Mutational analysis of a nanobody designed against a Pseudomonas DUF3892 protein

The target was a DUF3892 domain-containing protein from Pseudomonas, possibly represented here by a single domain. Its site comprised several strand segments and the adjoining loops, and the binder was a 123-residue nanobody.

Target sequence: MRVKRTLETDQFEAQSDLGKIYTIIEETQQTGSTSKGTTEWEDGAKSYRIVDNGYANRLSETTFHNSRTGETLIRSLRD

Starting nanobody: QLQLVESGGGLVQPGGSLRLSCEASGFTFNVLGSGWYRQAPGKQRELVAFINSDGRISYADSVKGRFTISRDNAKNTVYLQMNSLRPEDTAIYYCAKSVIVTGRGEDYLYEYWGKGTPVTVSS

Structure prediction before any mutation:
């Protein structure tokens, strides 16, 4: 039996090119296969949700685009 | 190292004007933009105005039509002209500069902040 779930796999801040700071949630789709009481999960597509602002398109590990607003977002360096 | 120094704050009556300046010194490159943020007592810091590297400008709704951000790249200075000041504009105003740093083939954002300049709008 195949099952599907969505995990939140990362959370980070990014700043737009207009000065706004957003929180981005990385969501990973997973597909599980259950055999003899054991479920093995495989990672699928990732998506990037902007808290309270829809979804971003990832351009690189650190750069994202919000096509709804036209903003470019750059991941803030932690530490 | 980049240092930011704000000036121009003070006490002013409602309806008055102030002009804030933020001069940058030190080495910078790969600038995303510069802006002004403010923090009133007991409140979170909020964006006031921002000008990005290509000249696009953003304002908080609460200051549109009253505040104007501008910059002089030759002097490494960004300005905030504040007109029609209201008591709710009372806050510490911070200049910030956002810098892109490249590490291991990726670009990251660093923010540099001034120490702040207090603005009080009171009768």
């Amino acid at each position: 039996m195949r099952v599907k779930r969505t995990l939140e796999t990362d959370q980070f801040e990014a700043q737009s090119d207009l000065g706004k700071i957003y929180t981005i949630i990385e969501e990973t789709q997973q597909t599980g296969s259950t055999s003899k009481g054991t479920t093995e999960w495989e990672d699928g597509a990732k998506s990037y949700r902007i808290v309270d602002n829809g979804y971003a398109n990832r351009l690189s590990e650190t750069t994202f685009h919000n096509s709804r607003t036209g903003e470019t977002l750059i991941r803030s360096l932690r530490d | 190292q980049l240092q930011l120094v704000e000036s121009g704050g003070g006490l002013v009556q409602p309806g008055g004007s102030l002009r804030l300046s933020c001069e940058a010194s030190g080495f910078t490159f790969n600038v995303l933009g510069s802006g002004w943020y403010r923090q009133a007592p007991g409140k979170q810091r909020e964006l006031v105005a921002f000008i990005n590297s290509d000249g696009r400008i953003s304002y908080a709704d609460s200051v549109k039509g009253r505040f104007t951000i501008s910059r002089d790249n030759a002097k490494n200075t960004v300005y905030l002209q504040m007109n029609s000041l209201r008591p709710e504009d009372t806050a510490i105003y911070y200049c910030a500069k956002s810098v892109i740093v490249t590490g291991r083939g990726e670009d990251y954002l660093y923010e540099y902040w001034g120490k702040g300049t207090p603005v009080t709008v009171s009768s």

Residues were numbered sequentially along each chain, without an antibody scheme. In the starting model, the binder's CDR1, CDR2 and framework met target residues Gln15 to Gly19, while CDR3 reached target Gln15, Glu61, Thr62, Ile74, Arg75 and Leu77. All structures and binding outcomes below were computed rather than measured. Each step mutated the best design so far, termed the template.

1. The mutation L109I altered a CDR3 leucine that packed against target Gln15 and Ile74 and formed backbone hydrogen bonds with target Arg75 and Leu77. When it came to predicted binding, the variant did better, and it became the template. Ile109 kept all these contacts, although binder Ile100 loosened from target Ile74. The contacts did not explain the gain, but a β-branched residue may have favored the extended backbone that paired with the target strand.

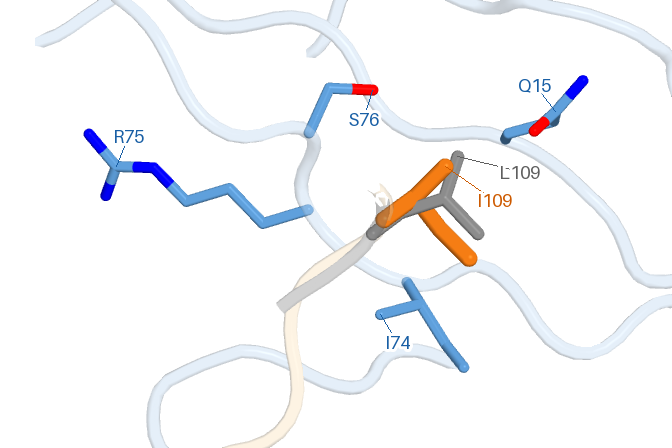
L109I, with the old side chain in gray, the new in orange, and target Gln15, Ile74, Arg75 and Ser76 in blue. These views use one predicted model apiece and draw its polar contacts as dashes; the discussion ignores those that don't recur across predictions.

2. This step combined S58N in CDR2 with I100R in CDR3. Ser58 had hydrogen-bonded to the backbone of target Leu18, while Ile100 only grazed target Ile74. The pair was notable for severely impairing predicted binding and was dropped. No reliable complex was obtained. A long, charged arginine may have been ill suited to the nonpolar target Ile74, but the two effects could not be separated.

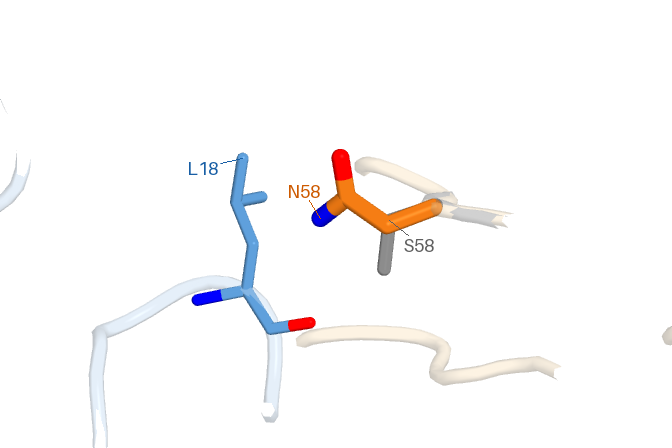
S58N beside target Leu18, overlaid on the template's pose.

3. I109Y placed an aromatic ring where the binder's isoleucine lay against target Gln15 and Ile74. The prediction was of a far worse binder, and the template stood. The variant could not be placed with confidence, perhaps because tyrosine was too bulky for a position held close to the target by backbone pairing.

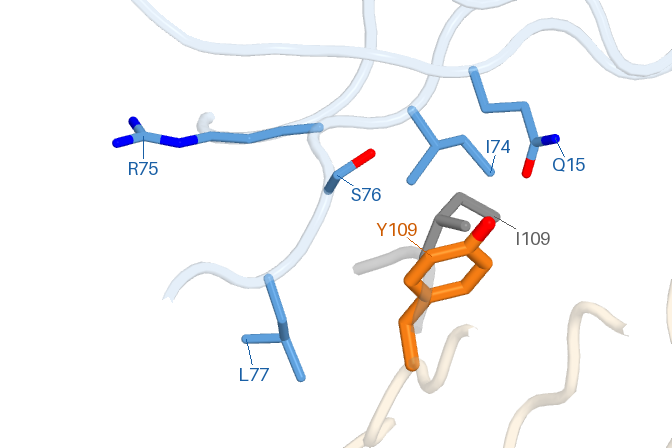
I109Y on the template's pose, with target Gln15 and Ile74 to Leu77.

4. E106T shortened a CDR3 glutamate that rested on target Glu61 and Thr62 and hydrogen-bonded to the latter. The variant was classed as greatly lowering predicted affinity and was set aside. Its contacts were unresolved, but threonine plausibly lacked the reach to engage this target loop.

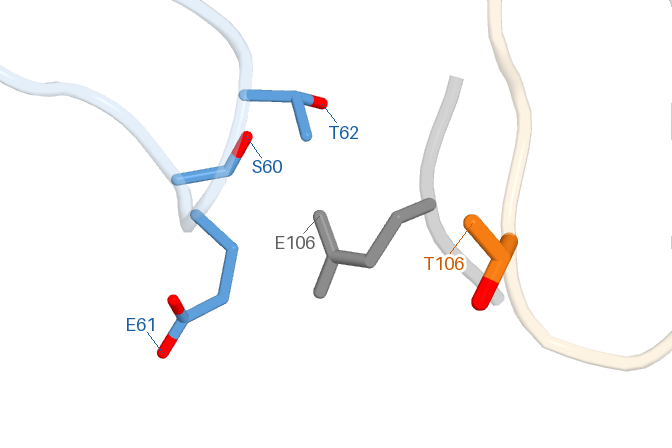
E106T on the template's pose, with target Ser60, Glu61 and Thr62.

5. D107Y replaced a CDR3 aspartate whose backbone hydrogen-bonded to target Thr62. The computed effect on binding was highly unfavorable, and Asp107 stayed. No dependable pose emerged. Since the original bond did not involve the side chain, the ring may have crowded the site or altered the loop's shape.

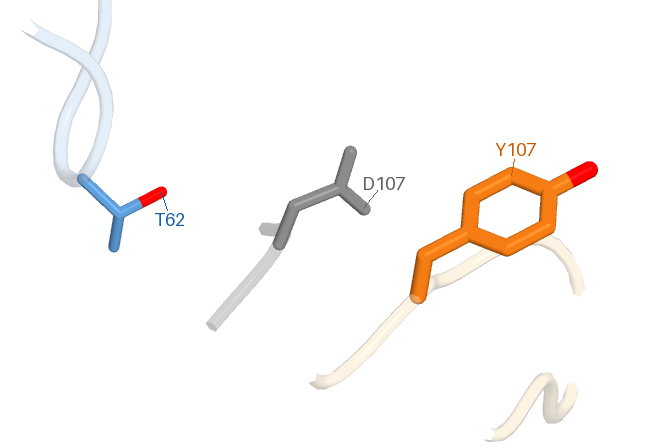
D107Y beside target Thr62, overlaid on the template's pose.

6. Y110I exchanged the CDR3 tyrosine lying against target Leu77 for a smaller aliphatic residue. With this mutation applied, binding was expected to fall sharply, so the template was kept. The binding mode was uncertain, but the result suggested that hydrophobicity alone could not replace the ring's broad surface or its hydroxyl.

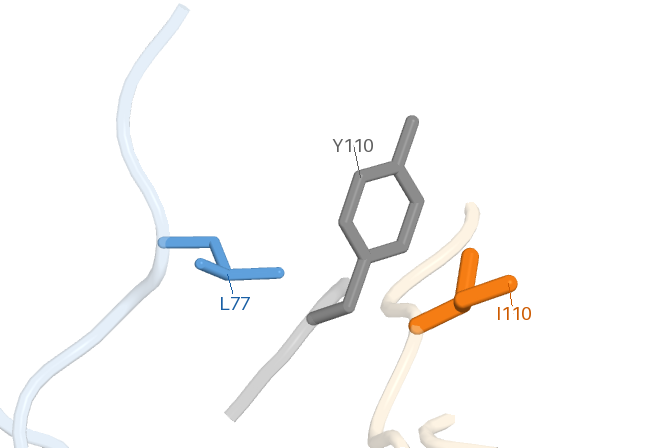
Y110I beside target Leu77, overlaid on the template's pose.

7. V31I added one carbon to a CDR1 valine that had no persistent contact with the target. As for predicted binding, it became far worse, and the mutation was discarded. No credible complex was found, and the contacts offered no explanation. An indirect effect on the packing of CDR1 was one possibility.

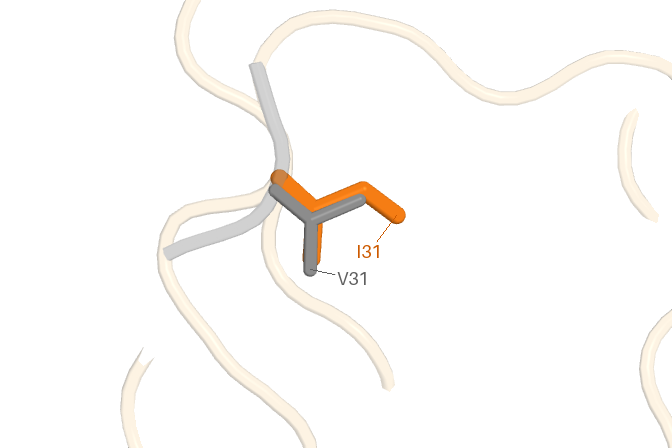
V31I, with no target residue near enough to be drawn.

8. N52Y and S58N together changed CDR2 residues that hydrogen-bonded to the target backbone, Asn52 at Asp17 and Ser58 at Leu18. The combination merited attention for a large loss of predicted binding and was not retained. It yielded no trustworthy pose. Either backbone bond might have been disturbed, and this step could not apportion the loss.

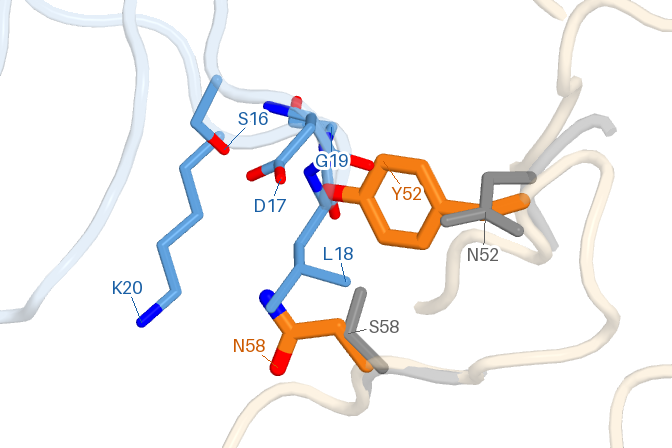
N52Y and S58N on the template's pose, with target Ser16 to Lys20.

9. Y108E put a carboxylate in place of the CDR3 ring that packed against target Thr62, Arg75 and Leu77. The variant was modelled as a much poorer binder, and Tyr108 remained. Its position on the target was undetermined. Any attraction to target Arg75 apparently failed to compensate for a ring that bridged two segments of the site.

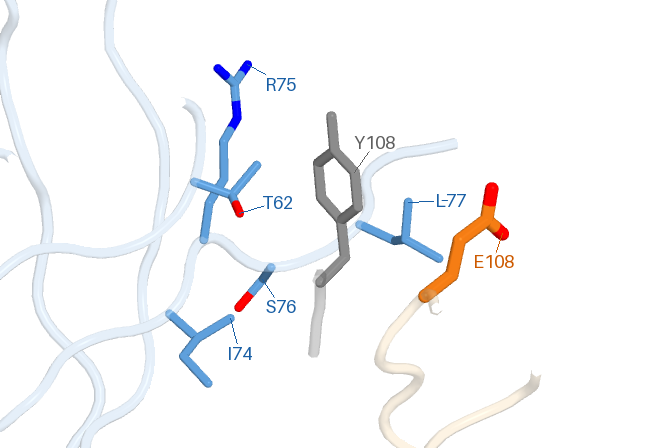
Y108E on the template's pose, with target Thr62 and Ile74 to Leu77.

10. E106K reversed the charge of the binder glutamate that contacted target Glu61 and Thr62. It was predicted to be strongly affinity-lowering and was rejected. No convincing complex formed in the model, although lysine might have complemented target Glu61. Taken with E106T, this suggested that glutamate's combination of length and hydrogen-bond acceptors mattered more than charge matching.

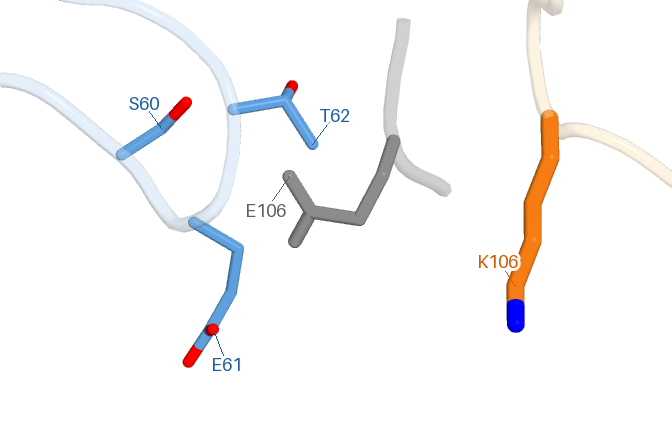
E106K on the template's pose, with target Ser60, Glu61 and Thr62.

11. E106S was paired with I109Y, altering the CDR3 contacts with target Glu61 and Thr62 and with target Gln15 and Ile74, respectively. The predicted effect was very unfavorable for binding, leaving the template unchanged. New contacts could not be assigned. Because I109Y alone had caused a large loss, little could be inferred about the serine.

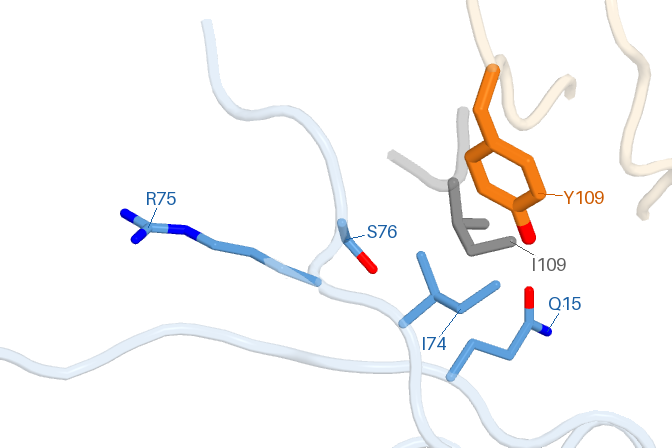
I109Y on the template's pose, with target Gln15, Ile74, Arg75 and Ser76.

12. F50I removed the CDR2 ring that covered target Leu18 and Gly19. Once it was applied, computed binding went down steeply, and Phe50 was kept. The variant had no well-defined pose. Glycine leaves its backbone exposed, and a flat ring probably fitted that surface better than a branched chain.

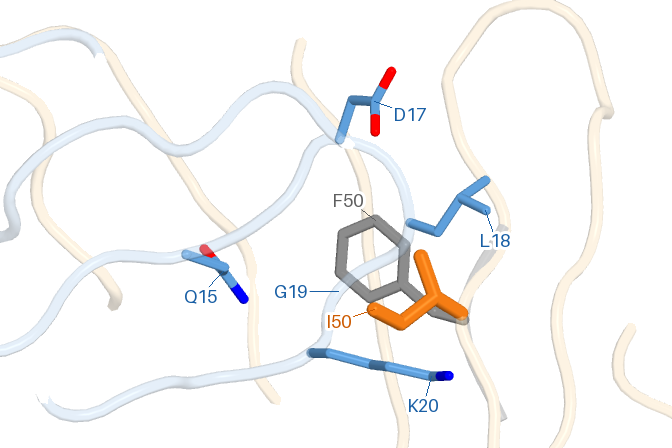
F50I on the template's pose, with target Gln15 and Asp17 to Lys20.

13. N52Y, now alone, replaced the binder asparagine that hydrogen-bonded to the backbone of target Asp17. In this case predicted binding got much worse, and the template was retained. No secure placement was found, possibly because tyrosine was too large to reproduce a short polar contact. This mutation could therefore have accounted for the loss in step 8.

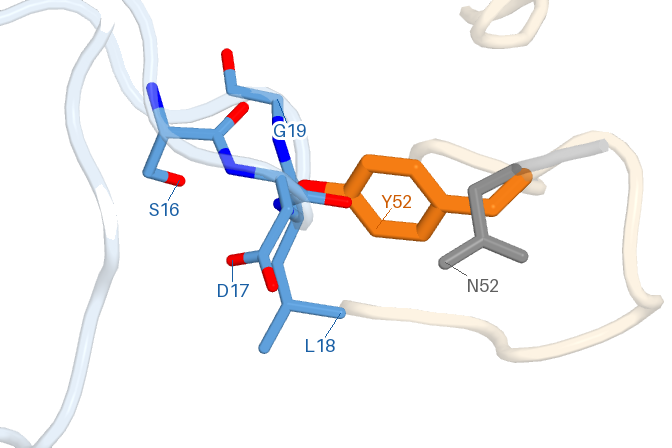
N52Y on the template's pose, with target Ser16 to Gly19.

14. S58N was combined with D107P. Binder Ser58 had bonded to the backbone of target Leu18, and the backbone of binder Asp107 to target Thr62. The pair was of interest because it improved predicted binding, and both mutations entered the template. Asn58 kept its hydrogen bond and also packed against target Leu18, while Pro107 preserved the backbone bond. Binder Tyr37 lost its hydrogen bond to target Gln15. Added packing, a stiffer CDR3 or both may have helped, but neither mutation was tested alone.

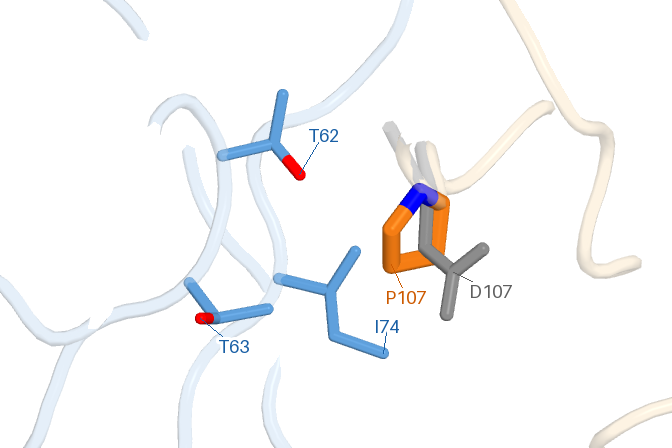
D107P with target Thr62, Thr63 and Ile74.

15. I109Y was made in the new template, where Ile109 still touched target Gln15 and Ile74 and paired with the backbone of target Arg75 and Leu77. The variant was expected to be a far weaker binder and was dropped. Again no reliable pose emerged, consistent with a limit on size that the mutations of step 14 had not relieved.

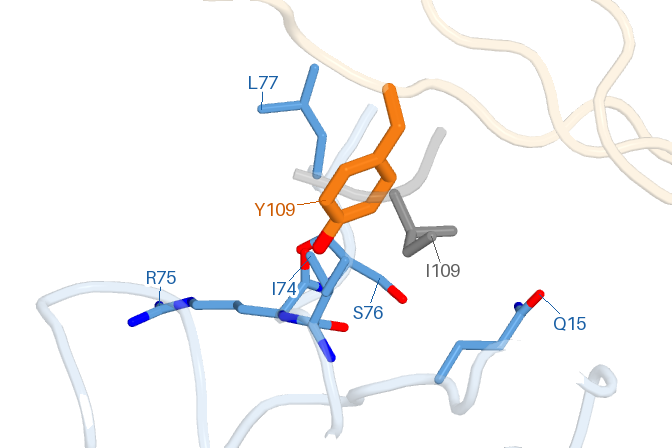
I109Y overlaid on the template's pose, beside target Gln15 and Ile74 to Leu77.

16. N58V and Y110N were introduced together. Binder Asn58 had packed against target Leu18 and bonded to its backbone, while binder Tyr110 lay on target Leu77 and, in this template, hydrogen-bonded to target Asp79. The variant was rated far lower in predicted affinity and was not carried forward. Both new residues kept the packing but lost the hydrogen bonds. Binder Tyr37 regained its bond to target Gln15, but binder Leu32, Leu47 and Glu111 lost contacts with target Asp17, Gly19 and Gln15, respectively. The interface seemed to have loosened broadly, through either mutation or both.

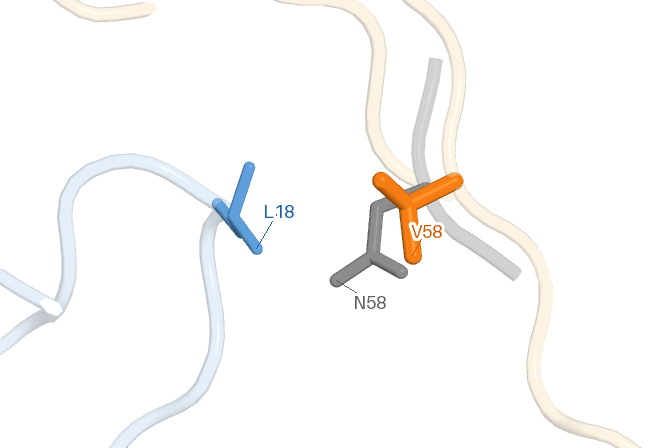
N58V beside target Leu18.

17. E111N neutralized a CDR3 glutamate that hydrogen-bonded to target Gln15 and lay near target Glu13. The computed effect was favorable for binding, and the variant became the template. Asn111 retained the hydrogen bond, so the gain probably reflected relief of repulsion between the two carboxylates.

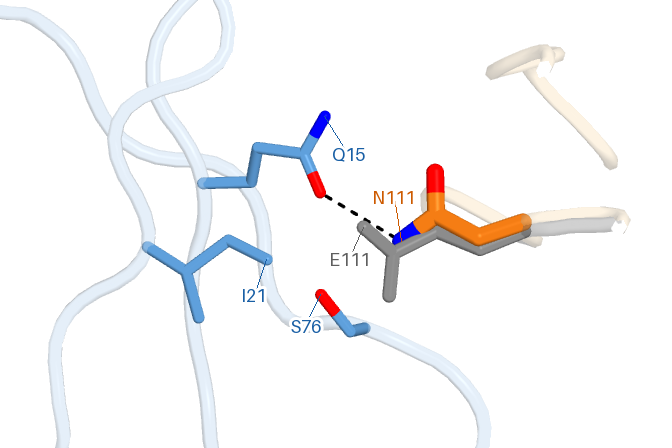
E111N with target Gln15, Ile21 and Ser76.

18. F29D substituted an acid for a CDR1 phenylalanine that made no lasting contact with the target. With this mutation applied, predicted binding stayed roughly flat, and the template was unchanged. Asp29 likewise had no steady contact, which probably explained the tolerance, although binder Asn52 ceased to pack against target Leu18.

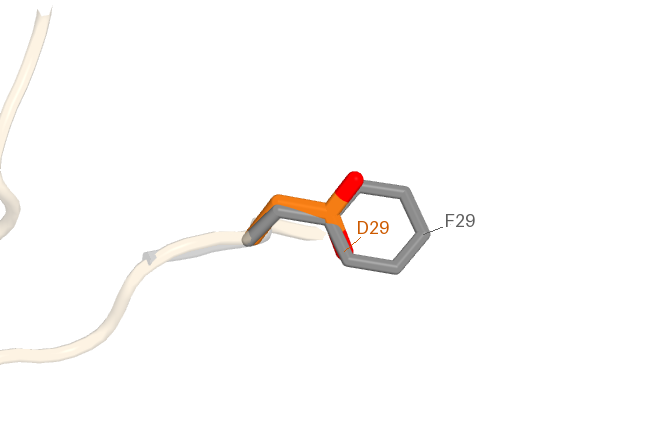
F29D, with no target residue close enough to be shown.

The best design was that of step 17, which carried S58N, D107P, L109I and E111N. It had a confidently modelled interface and was predicted to bind far better than the starting nanobody.

Final sequence: QLQLVESGGGLVQPGGSLRLSCEASGFTFNVLGSGWYRQAPGKQRELVAFINSDGRINYADSVKGRFTISRDNAKNTVYLQMNSLRPEDTAIYYCAKSVIVTGRGEPYIYNYWGKGTPVTVSS

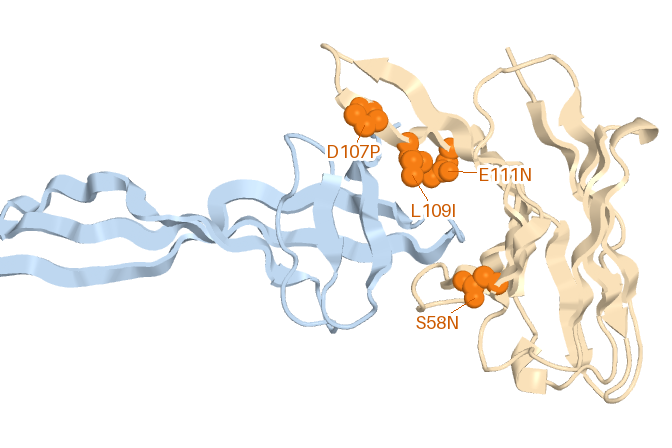
The final complex, with the target in pale blue, the binder in pale orange and side chains differing from the start as orange spheres.

The predictions favored a binder that held two parts of the site. At the target's Asp17 to Gly19 loop, they favored a flat aromatic at binder position 50 and compact hydrogen-bonding residues at 52 and 58. Binder Arg56 added a salt bridge to target Asp17, and framework residues Tyr37, Leu47 and Trp113 covered target Gly19 to Ile21, although none of these was varied.

Along target Ser60 to Thr62 and Ile74 to Leu77, the preferred CDR3 had glutamate at 106, tyrosines at 108 and 110, and isoleucine at 109, where the backbones paired. Proline at 107 was favored in company with Asn58, and a neutral amide at 111 suited target Gln15 and the nearby Glu13. The predictions argued against tyrosine at binder positions 52, 107 and 109, removing the rings at 50, 108 and 110, shortening Glu106 or reversing its charge, and even modestly enlarging Val31 outside the interface.